The starting design was a 64-residue minibinder with two helices, modelled against an Rrf2 family transcriptional regulator from Pseudomonadota. All the structures and binding effects described here were predicted by computation, and none was measured.

Target sequence: MKLTAKGRYAVLAMTELALAKKGNLVKISHISESQKISSKYLEQILMILNHAGFVTGVRGPNGGYKLSQSPSKIRIVDVIEAIEGKIEAKACTLAKGSCTGVSGRCLTHDLWDELGRQIELFLGQISLEDIIEGKVLGRSSLPRPYSGYIDA

Starting binder sequence: SSSRSAEEIFELADEMFDNFFDVLRRWLRRRRDGGLSDKEIREIIETFEDFQDFLFDLIEEIAS

In silico complex, binder last:
Amino acid sequence: MKLTAKGRYAVLAMTELALAKKGNLVKISHISESQKISSKYLEQILMILNHAGFVTGVRGPNGGYKLSQSPSKIRIVDVIEAIEGKIEAKACTLAKGSCTGVSGRCLTHDLWDELGRQIELFLGQISLEDIIEGKVLGRSSLPRPYSGYIDA
Amino acid sequence: SSSRSAEEIFELADEMFDNFFDVLRRWLRRRRDGGLSDKEIREIIETFEDFQDFLFDLIEEIAS
């Protein structure tokens, strides 16, 4: 699974753009100071987001970035996948189409597919608008690891 | 809907974990007699923990 700080920083940068007044450009220096992300790293992220069609950059002394789409149309899964690539828990079919080397499918293939699907469904149900309007979730309000721990 | 509350986002995450746990637990029971190695079980647990860490970090950063 390729989920890193880069994907999270992309979401934070997009959040900053969504909080700006409609139509206003936001400078990289403002995002960098507000979200505590280095300007160099942020330039890489915004270049990818521009290429993916999420943001528009304007050059010049009065330049900056703005969203290219409504915050309600921007799903968090799409932002993260633009940065990280497709969310897959594991590629069980890489070598021989099976983790056990028998048939075209490994014994855990369904588990990895289901985990990847659940991650995509969750992140796909959250829009950038949800983040800016929904505001605060504390870490303590998230589910703790596995209510049904594996006794294998 | 075009907008979700913070509580609704938390509930969706909780449902996701519950659904995956149910599938995993049922799968392990069917495979108990030699379906999964200790290495495969460890990889499953580690993969789940990596995703959980990412999700916690993301939500904490959004909430700040």

The binder's first helix laid Ile9, Leu12, Ala13, Met16, Phe20, Leu24 and Trp27 along the target's surface from Leu107 to Asp130. Its second helix ran from the target's Lys90 and Trp112 to Arg8, Val11 and Ile131. Each step below mutated the best design so far, called the template, and was compared with it.

The first step combined R31T and L58V. The binder's Arg31 only grazed the target's Leu107, while Leu58, on the second helix, packed against the target's Arg8 and Val11. With these mutations, affinity was predicted to fall. The variant could not be placed on the target with confidence, and the template stayed. Valine may have been too short to fill the space at position 58, though R31T could also have contributed.

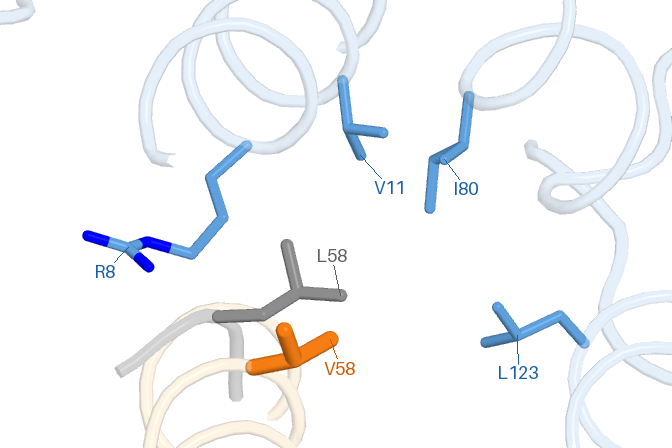
L58V beside the target's Arg8, Val11, Ile80 and Leu123, with the old side chain gray, the new one orange and target residues blue. These views use one predicted model apiece and draw its polar contacts as dashes; some don't hold up in repeat predictions, and the text doesn't count them.

Next came R4K and I44A. Arg4, in the binder's opening loop, hydrogen-bonded to the target's Gln125 backbone and Asp130, and Ile44, on the second helix, rested on the target's Trp112. The computed result was a probable improvement, and the variant became the template. Lysine kept those hydrogen bonds and also packed on Gln125, while alanine still reached Trp112. The binder shifted, bringing its Asn19 onto the target's Gln118. The smaller residue at 44 may have let it settle differently, but the contacts offered no clear explanation.

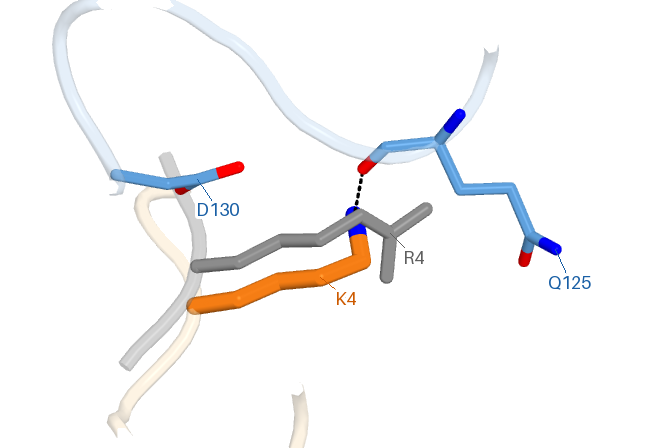
R4K with the target's Gln125 and Asp130.

The following step introduced A6P, E61D and S64N. Neither Ala6, at the start of the first helix, nor the terminal Ser64 had a steady partner, and Glu61 now touched only the target's Leu12. The trio was expected to improve binding greatly, and all three were carried forward. In a shifted pose, Pro6 packed on the target's Lys135 and Leu137, Asp61 formed a salt bridge with the target's Arg8, and Asn64 remained free. Proline suits a helix's first turn, and the shorter acid may have met the arginine more neatly, but their contributions could not be separated.

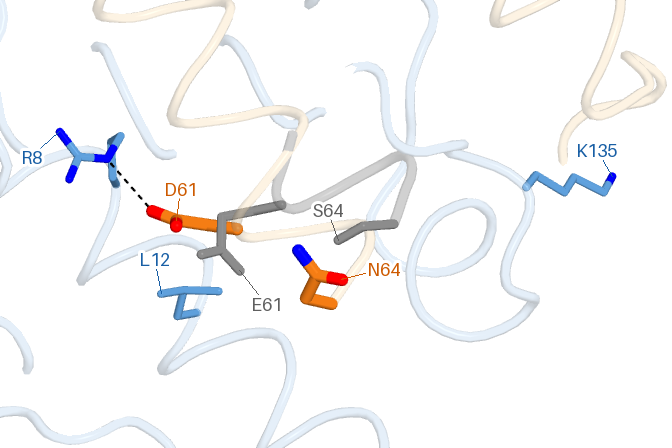
E61D and S64N with the target's Arg8, Leu12 and Lys135.

D50E and F51Q altered the middle of the second helix. Asp50 had no lasting contact, whereas Phe51 lay among the target's Met1, Trp112, Leu115 and Ile119. Relative to the template, the pair was likely to be highly detrimental to binding. No reliable pose emerged, and both were dropped. A polar amide in such oily surroundings seemed a likelier cause than the conservative exchange of acids.

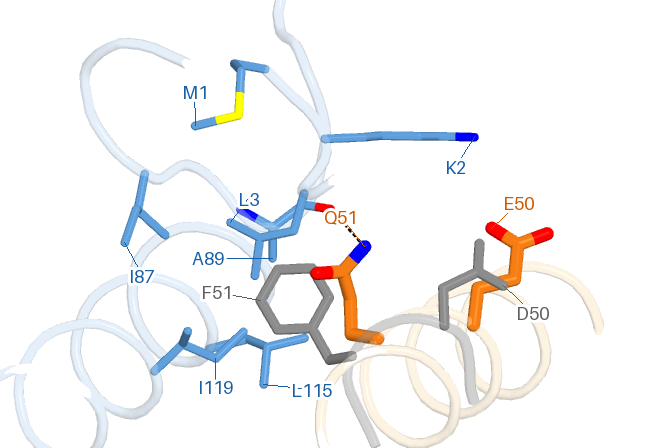
F51Q and D50E with the target's Met1, Lys2, Leu3, Ile87, Ala89, Leu115 and Ile119.

E40Y and D53Y put two tyrosines on the same helix. Glu40 had no regular partner, and Asp53 formed a salt bridge with the target's Arg144. This variant was predicted to bind far worse and was discarded. Neither ring found a steady contact, and the binder moved, taking its residues 4, 6 and 9 off the target's Lys135. The mutations appeared to give up a charge pair for nothing in return.

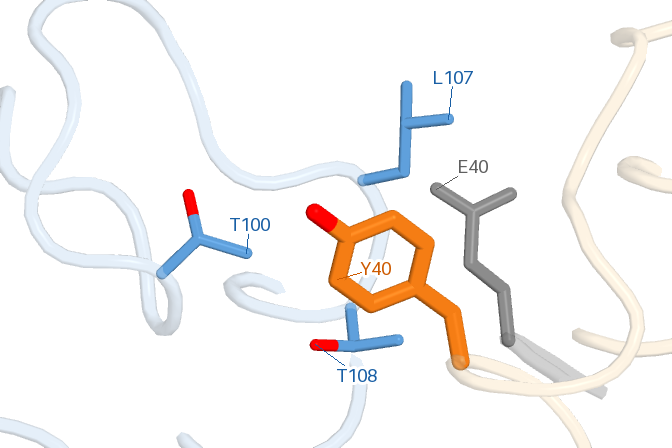
E40Y with the target's Thr100, Leu107 and Thr108.

F17D and I62S changed one residue on each helix. Phe17 packed on the target's Arg139 and Pro145, and Ile62 on the target's Val11, Ile131 and Val136. Should the binder carry both, its affinity was predicted to fall steeply. The model gave no trustworthy placement, so the template stood. Both mutations replaced hydrophobic packing with a small polar group, and either might have been responsible.

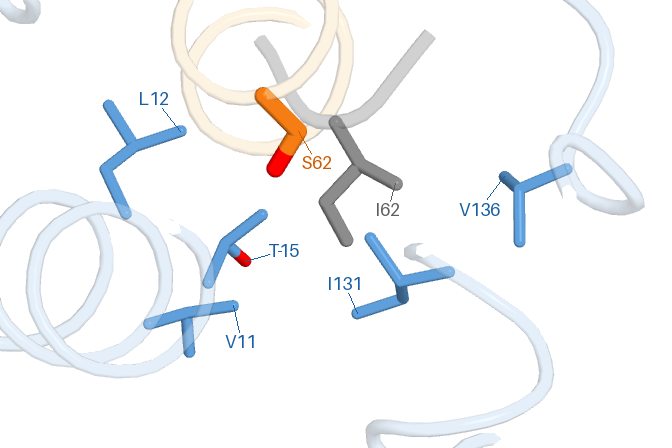
I62S, with the variant laid onto the earlier design's pose, beside the target's Val11, Leu12, Thr15, Ile131 and Val136.

The next pair was D14S and F48Y. Asp14, on the first helix, made a salt bridge with the target's Arg139, and Phe48, on the second, touched the target's Leu115 and Tyr146. The forecast was a severe impairment, and neither was kept. Ser14 had no steady partner, Tyr48 retained only Leu115, and the binder's Phe10 and Phe17 also left Arg139. The missing charge, or an added hydroxyl in a nonpolar spot, could have accounted for the result.

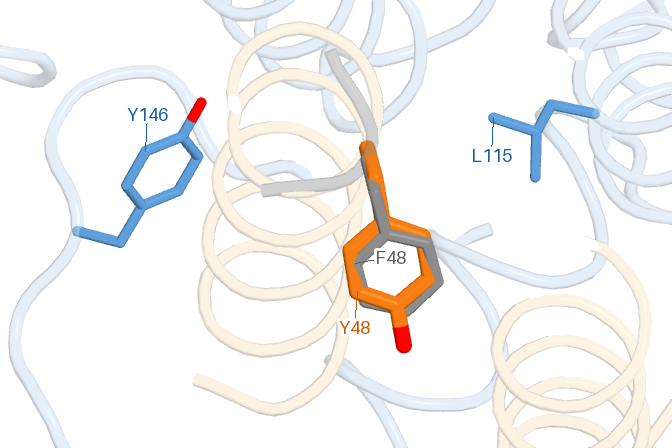
F48Y with the target's Leu115 and Tyr146.

P6T was then paired with D57F. Pro6 sat against the target's Lys135 and Leu137, while Asp57, on the second helix, packed on the target's Arg8 and paired with Arg144. The mutations were expected to weaken binding greatly and were rejected. In the altered pose, Thr6 merely brushed the target's Arg139, and Phe57 lay on the target's Arg8, Val11 and Leu12. The new packing apparently did not repay the loss of the salt bridge and the proline.

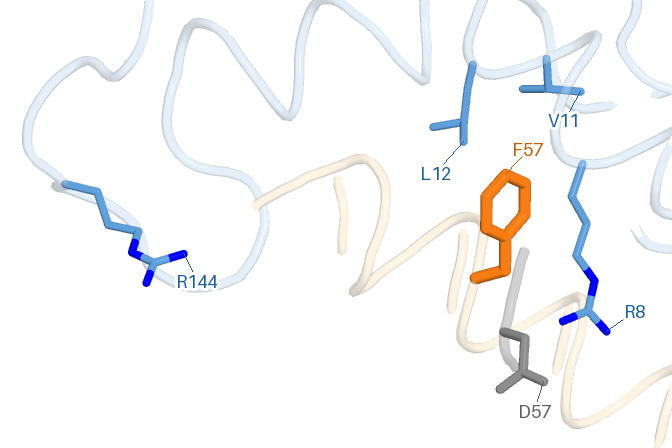
D57F with the target's Arg8, Val11, Leu12 and Arg144.

F51I and L58F revisited two positions on the second helix. Phe51 still touched the target's Met1, Trp112, Leu115 and Ile119, and Leu58 met the target's Arg8, Val11 and Leu123. Against the template, this pair was likely to benefit binding, and it was adopted. Ile51 packed on the target's Ala89 and Trp112, while Phe58 kept the leucine's partners and reached the target's Ile76. Taken with the valine and glutamine variants, this suggested that position 58 had room for more bulk, and that position 51 needed hydrophobicity more than a ring.

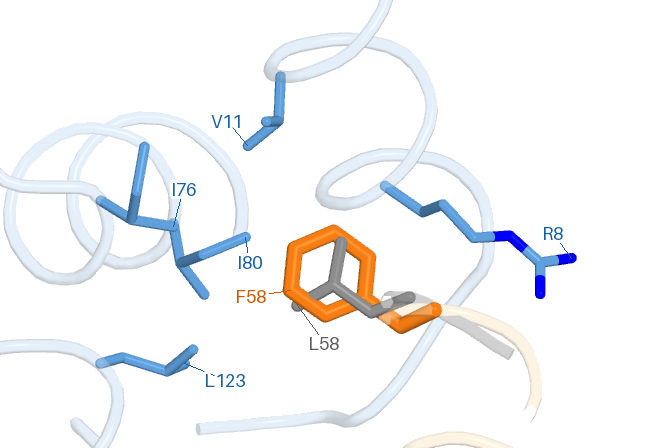
L58F with the target's Arg8, Val11, Ile76, Ile80 and Leu123.

P6L and F10L placed leucines early in the first helix. Pro6 contacted the target's Lys135 and Leu137, and Phe10 the target's Leu137, Arg139 and Leu142. The modelled interface of this variant bound worse, leaving the template unchanged. The pose shifted and neither leucine held a contact. Leucine presumably could not reproduce the shape of the proline, the broad face of the phenyl ring, or both.

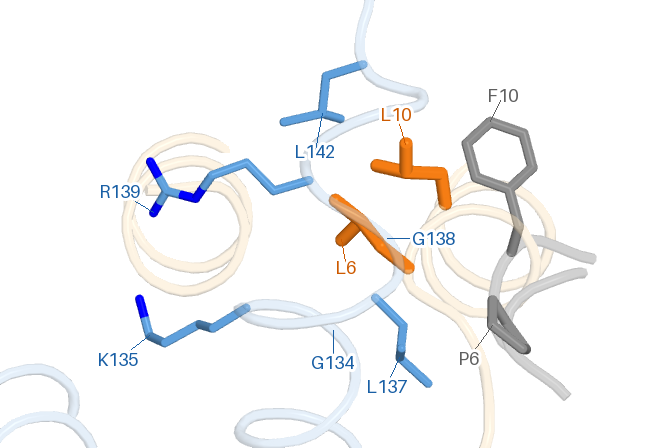
F10L and P6L with the target's Gly134, Lys135, Leu137, Gly138, Arg139 and Leu142.

V23Y and T47D followed. Val23, on the first helix, touched the target's Glu114 and Leu115, and Thr47, on the second, the target's Lys90 and Trp112. With both in place, affinity was predicted to hold about steady, so the template was retained. Tyr23 spread over the target's Asp110, Leu111 and Glu114, and Asp47 gained a salt bridge with Lys90. However, the binder moved and its Asp14 lost the bridge to the target's Arg139, so gains and losses may have cancelled.

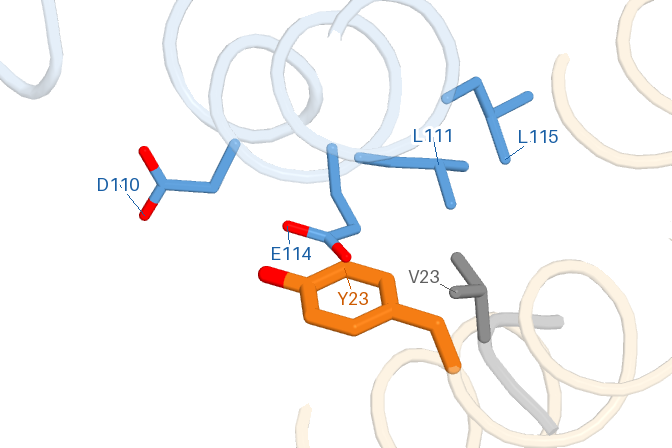
V23Y with the target's Asp110, Leu111, Glu114 and Leu115.

F48L and F56W resized two aromatic residues on the second helix. Phe48 lay against the target's Leu115 and Tyr146, and Phe56 against the target's Arg139 and Pro145. The prediction was a major impairment, and the pair was set aside. Leu48 lost Tyr146, as tyrosine had earlier, and Trp56 found no stable partner. The binder's Phe10 and Asp14 also let go of Arg139. These sites may have been closely fitted to phenylalanine.

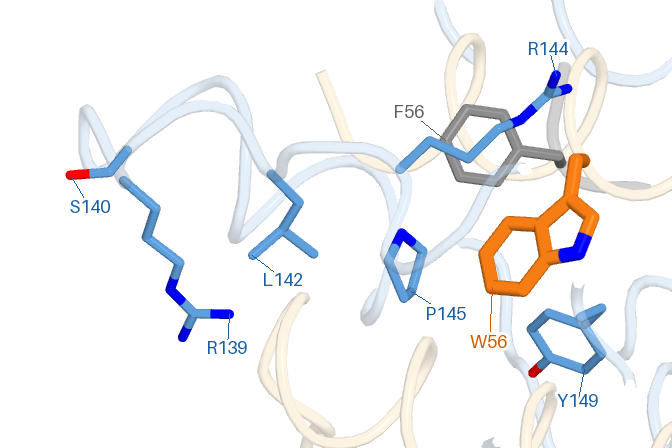
F56W with the target's Arg139, Ser140, Leu142, Arg144, Pro145 and Tyr149.

Another step joined I51T with A63R. Ile51 packed on the target's Ala89 and Trp112, and Ala63, near the binder's end, on the target's Leu137. They were expected to weaken binding sharply and were not retained. Thr51 made only glancing contact with the target's Ile119, and Arg63 lay on the target's Gly138. Like glutamine, threonine was probably too polar for position 51, although the arginine might have shared the blame.

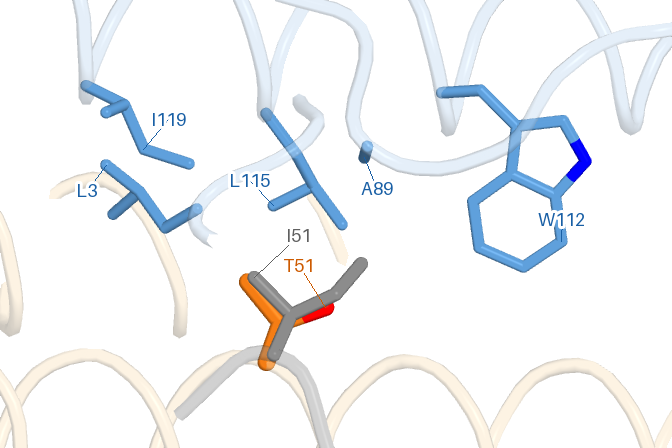
I51T with the target's Leu3, Ala89, Trp112, Leu115 and Ile119.

Q52M and I59Q both fell on the second helix. Gln52 packed on the target's Pro145 and Tyr146 and hydrogen-bonded to the latter's backbone, while Ile59 touched the target's Phe122 and Arg139. Compared with the template, they were likely to be very harmful to binding, and both were abandoned. Met52 kept the packing, but its side chain could not supply the hydrogen bond. Gln59 bonded to the target's Leu137 backbone and left Phe122, which seemed a poor exchange for hydrophobic contact.

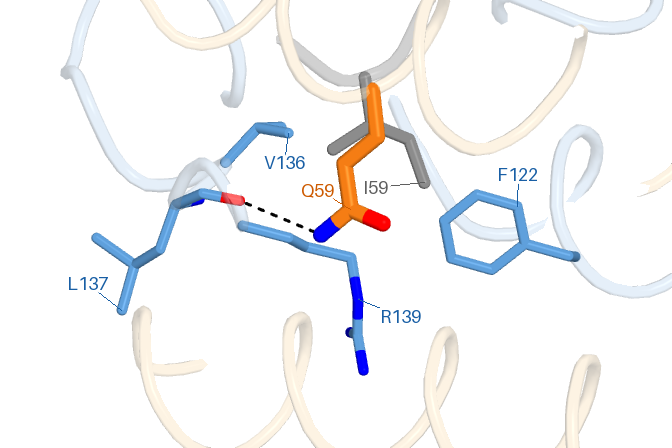
I59Q with the target's Phe122, Val136, Leu137 and Arg139.

A13F and I59L changed residues on opposite helices that both touched the target's Phe122, with Ile59 also reaching the target's Arg139. This variant was computed to bind much worse, and the template remained. Both new side chains still met Phe122, but Leu59 traded Arg139 for the target's Val136, and the binder's Phe10 and Asp14 lost Arg139 too. A ring in place of alanine may have crowded the site, or position 59 may have depended on isoleucine's particular branching.

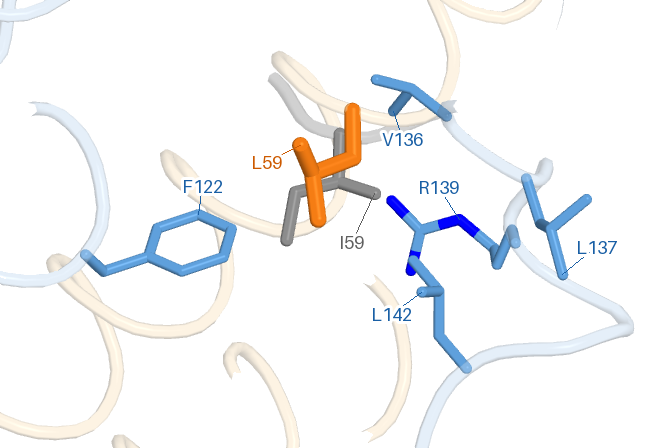
I59L with the target's Phe122, Val136, Leu137, Arg139 and Leu142.

E8Q, W27F and A63L were tested together. On the first helix, Glu8 had no consistent partner, while Trp27 packed on the target's Thr108 and Leu111 and hydrogen-bonded to the target's Leu107 backbone. Ala63 touched the target's Leu137. A binder carrying all three was predicted to lose affinity, so none was kept. Phe27 preserved the packing but lacked the indole NH for the hydrogen bond, a plausible cost. Gln8 and Leu63 held no contacts in the shifted pose.

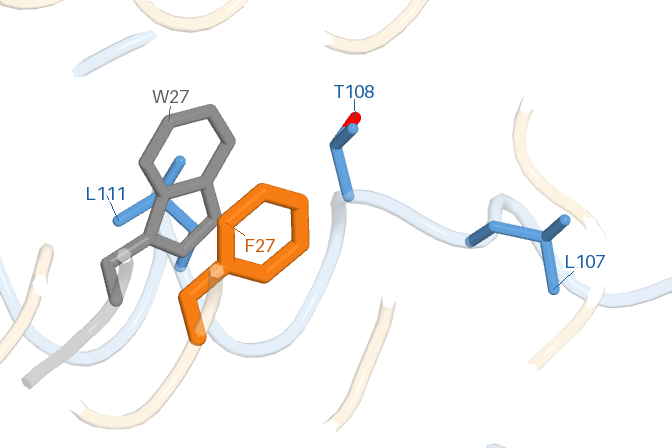
W27F with the target's Leu107, Thr108 and Leu111.

L24M was combined with F54E. Leu24, on the first helix, touched the target's Leu111 and Ile150, and Phe54, on the second, the target's Leu3 and Thr4. The computed outcome was a probable improvement, and the variant became the template. Met24 kept Leu111, and Glu54 packed on the target's Met1. The binder shifted, so that its Lys4 returned to the target's Gln125 and Asp130 while its Pro6 left the target's Lys135 and Leu137. An acid may have suited the target's basic N-terminal region, but no salt bridge from Glu54 appeared, and the contacts left the gain unexplained.

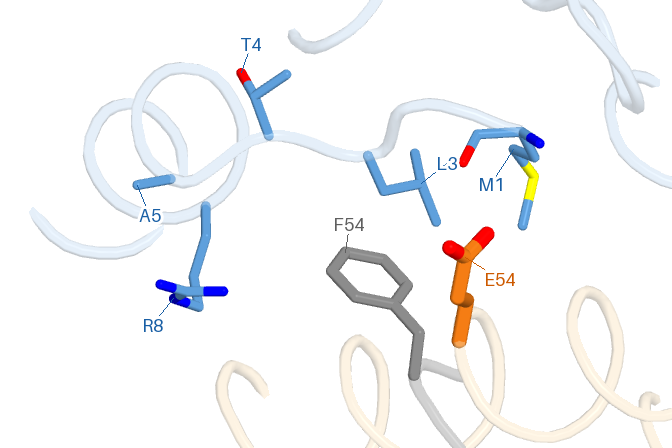
F54E with the target's Met1, Leu3, Thr4, Ala5 and Arg8.

That variant was the best overall, carrying R4K, A6P, L24M, I44A, F51I, F54E, L58F, E61D and S64N. Its interface was modelled with confidence, and it was predicted to bind far better than the starting design.

Final binder sequence: SSSKSPEEIFELADEMFDNFFDVMRRWLRRRRDGGLSDKEIREAIETFEDIQDELFDFIEDIAN

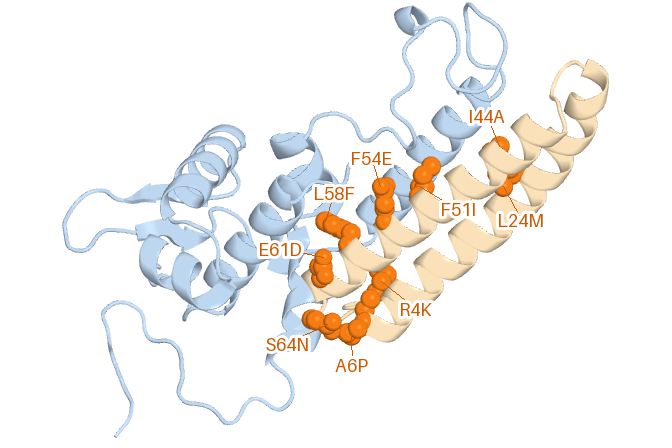
The final complex, with the target pale blue, the binder pale orange and the side chains that differ from the start as orange spheres.

Because mutations always came in groups, the lessons for single positions remained inferences. The predictions favored hydrophobic cover along the target's surface from Leu111 to Phe122, supplied by the binder's Leu12, Ala13, Met16, Phe17, Phe20, Met24, Phe48, Leu55 and Ile59. They favored a sizeable nonpolar residue at binder position 51, against the target's Trp112 and Leu115, and an aromatic ring at 58, reaching the target's Ile76 and Ile80. Beside these sat isoleucine at 62, on the target's Val11 and Ile131. Polar contacts secured the edges, with the binder's Asp61 on the target's Arg8 and its Lys4 on the target's Gln125 and Asp130.

The predictions disfavored variants with polar residues at binder positions 17, 51, 59 or 62, a smaller residue at 58, a bulky one at 13 or 63, or replacements for Pro6, Trp27 or Phe48. Losing contact with the target's Arg139 or Arg144 often accompanied weaker predicted binding, yet the final pose used neither, so those contacts seemed less fundamental than a well-fitted hydrophobic core.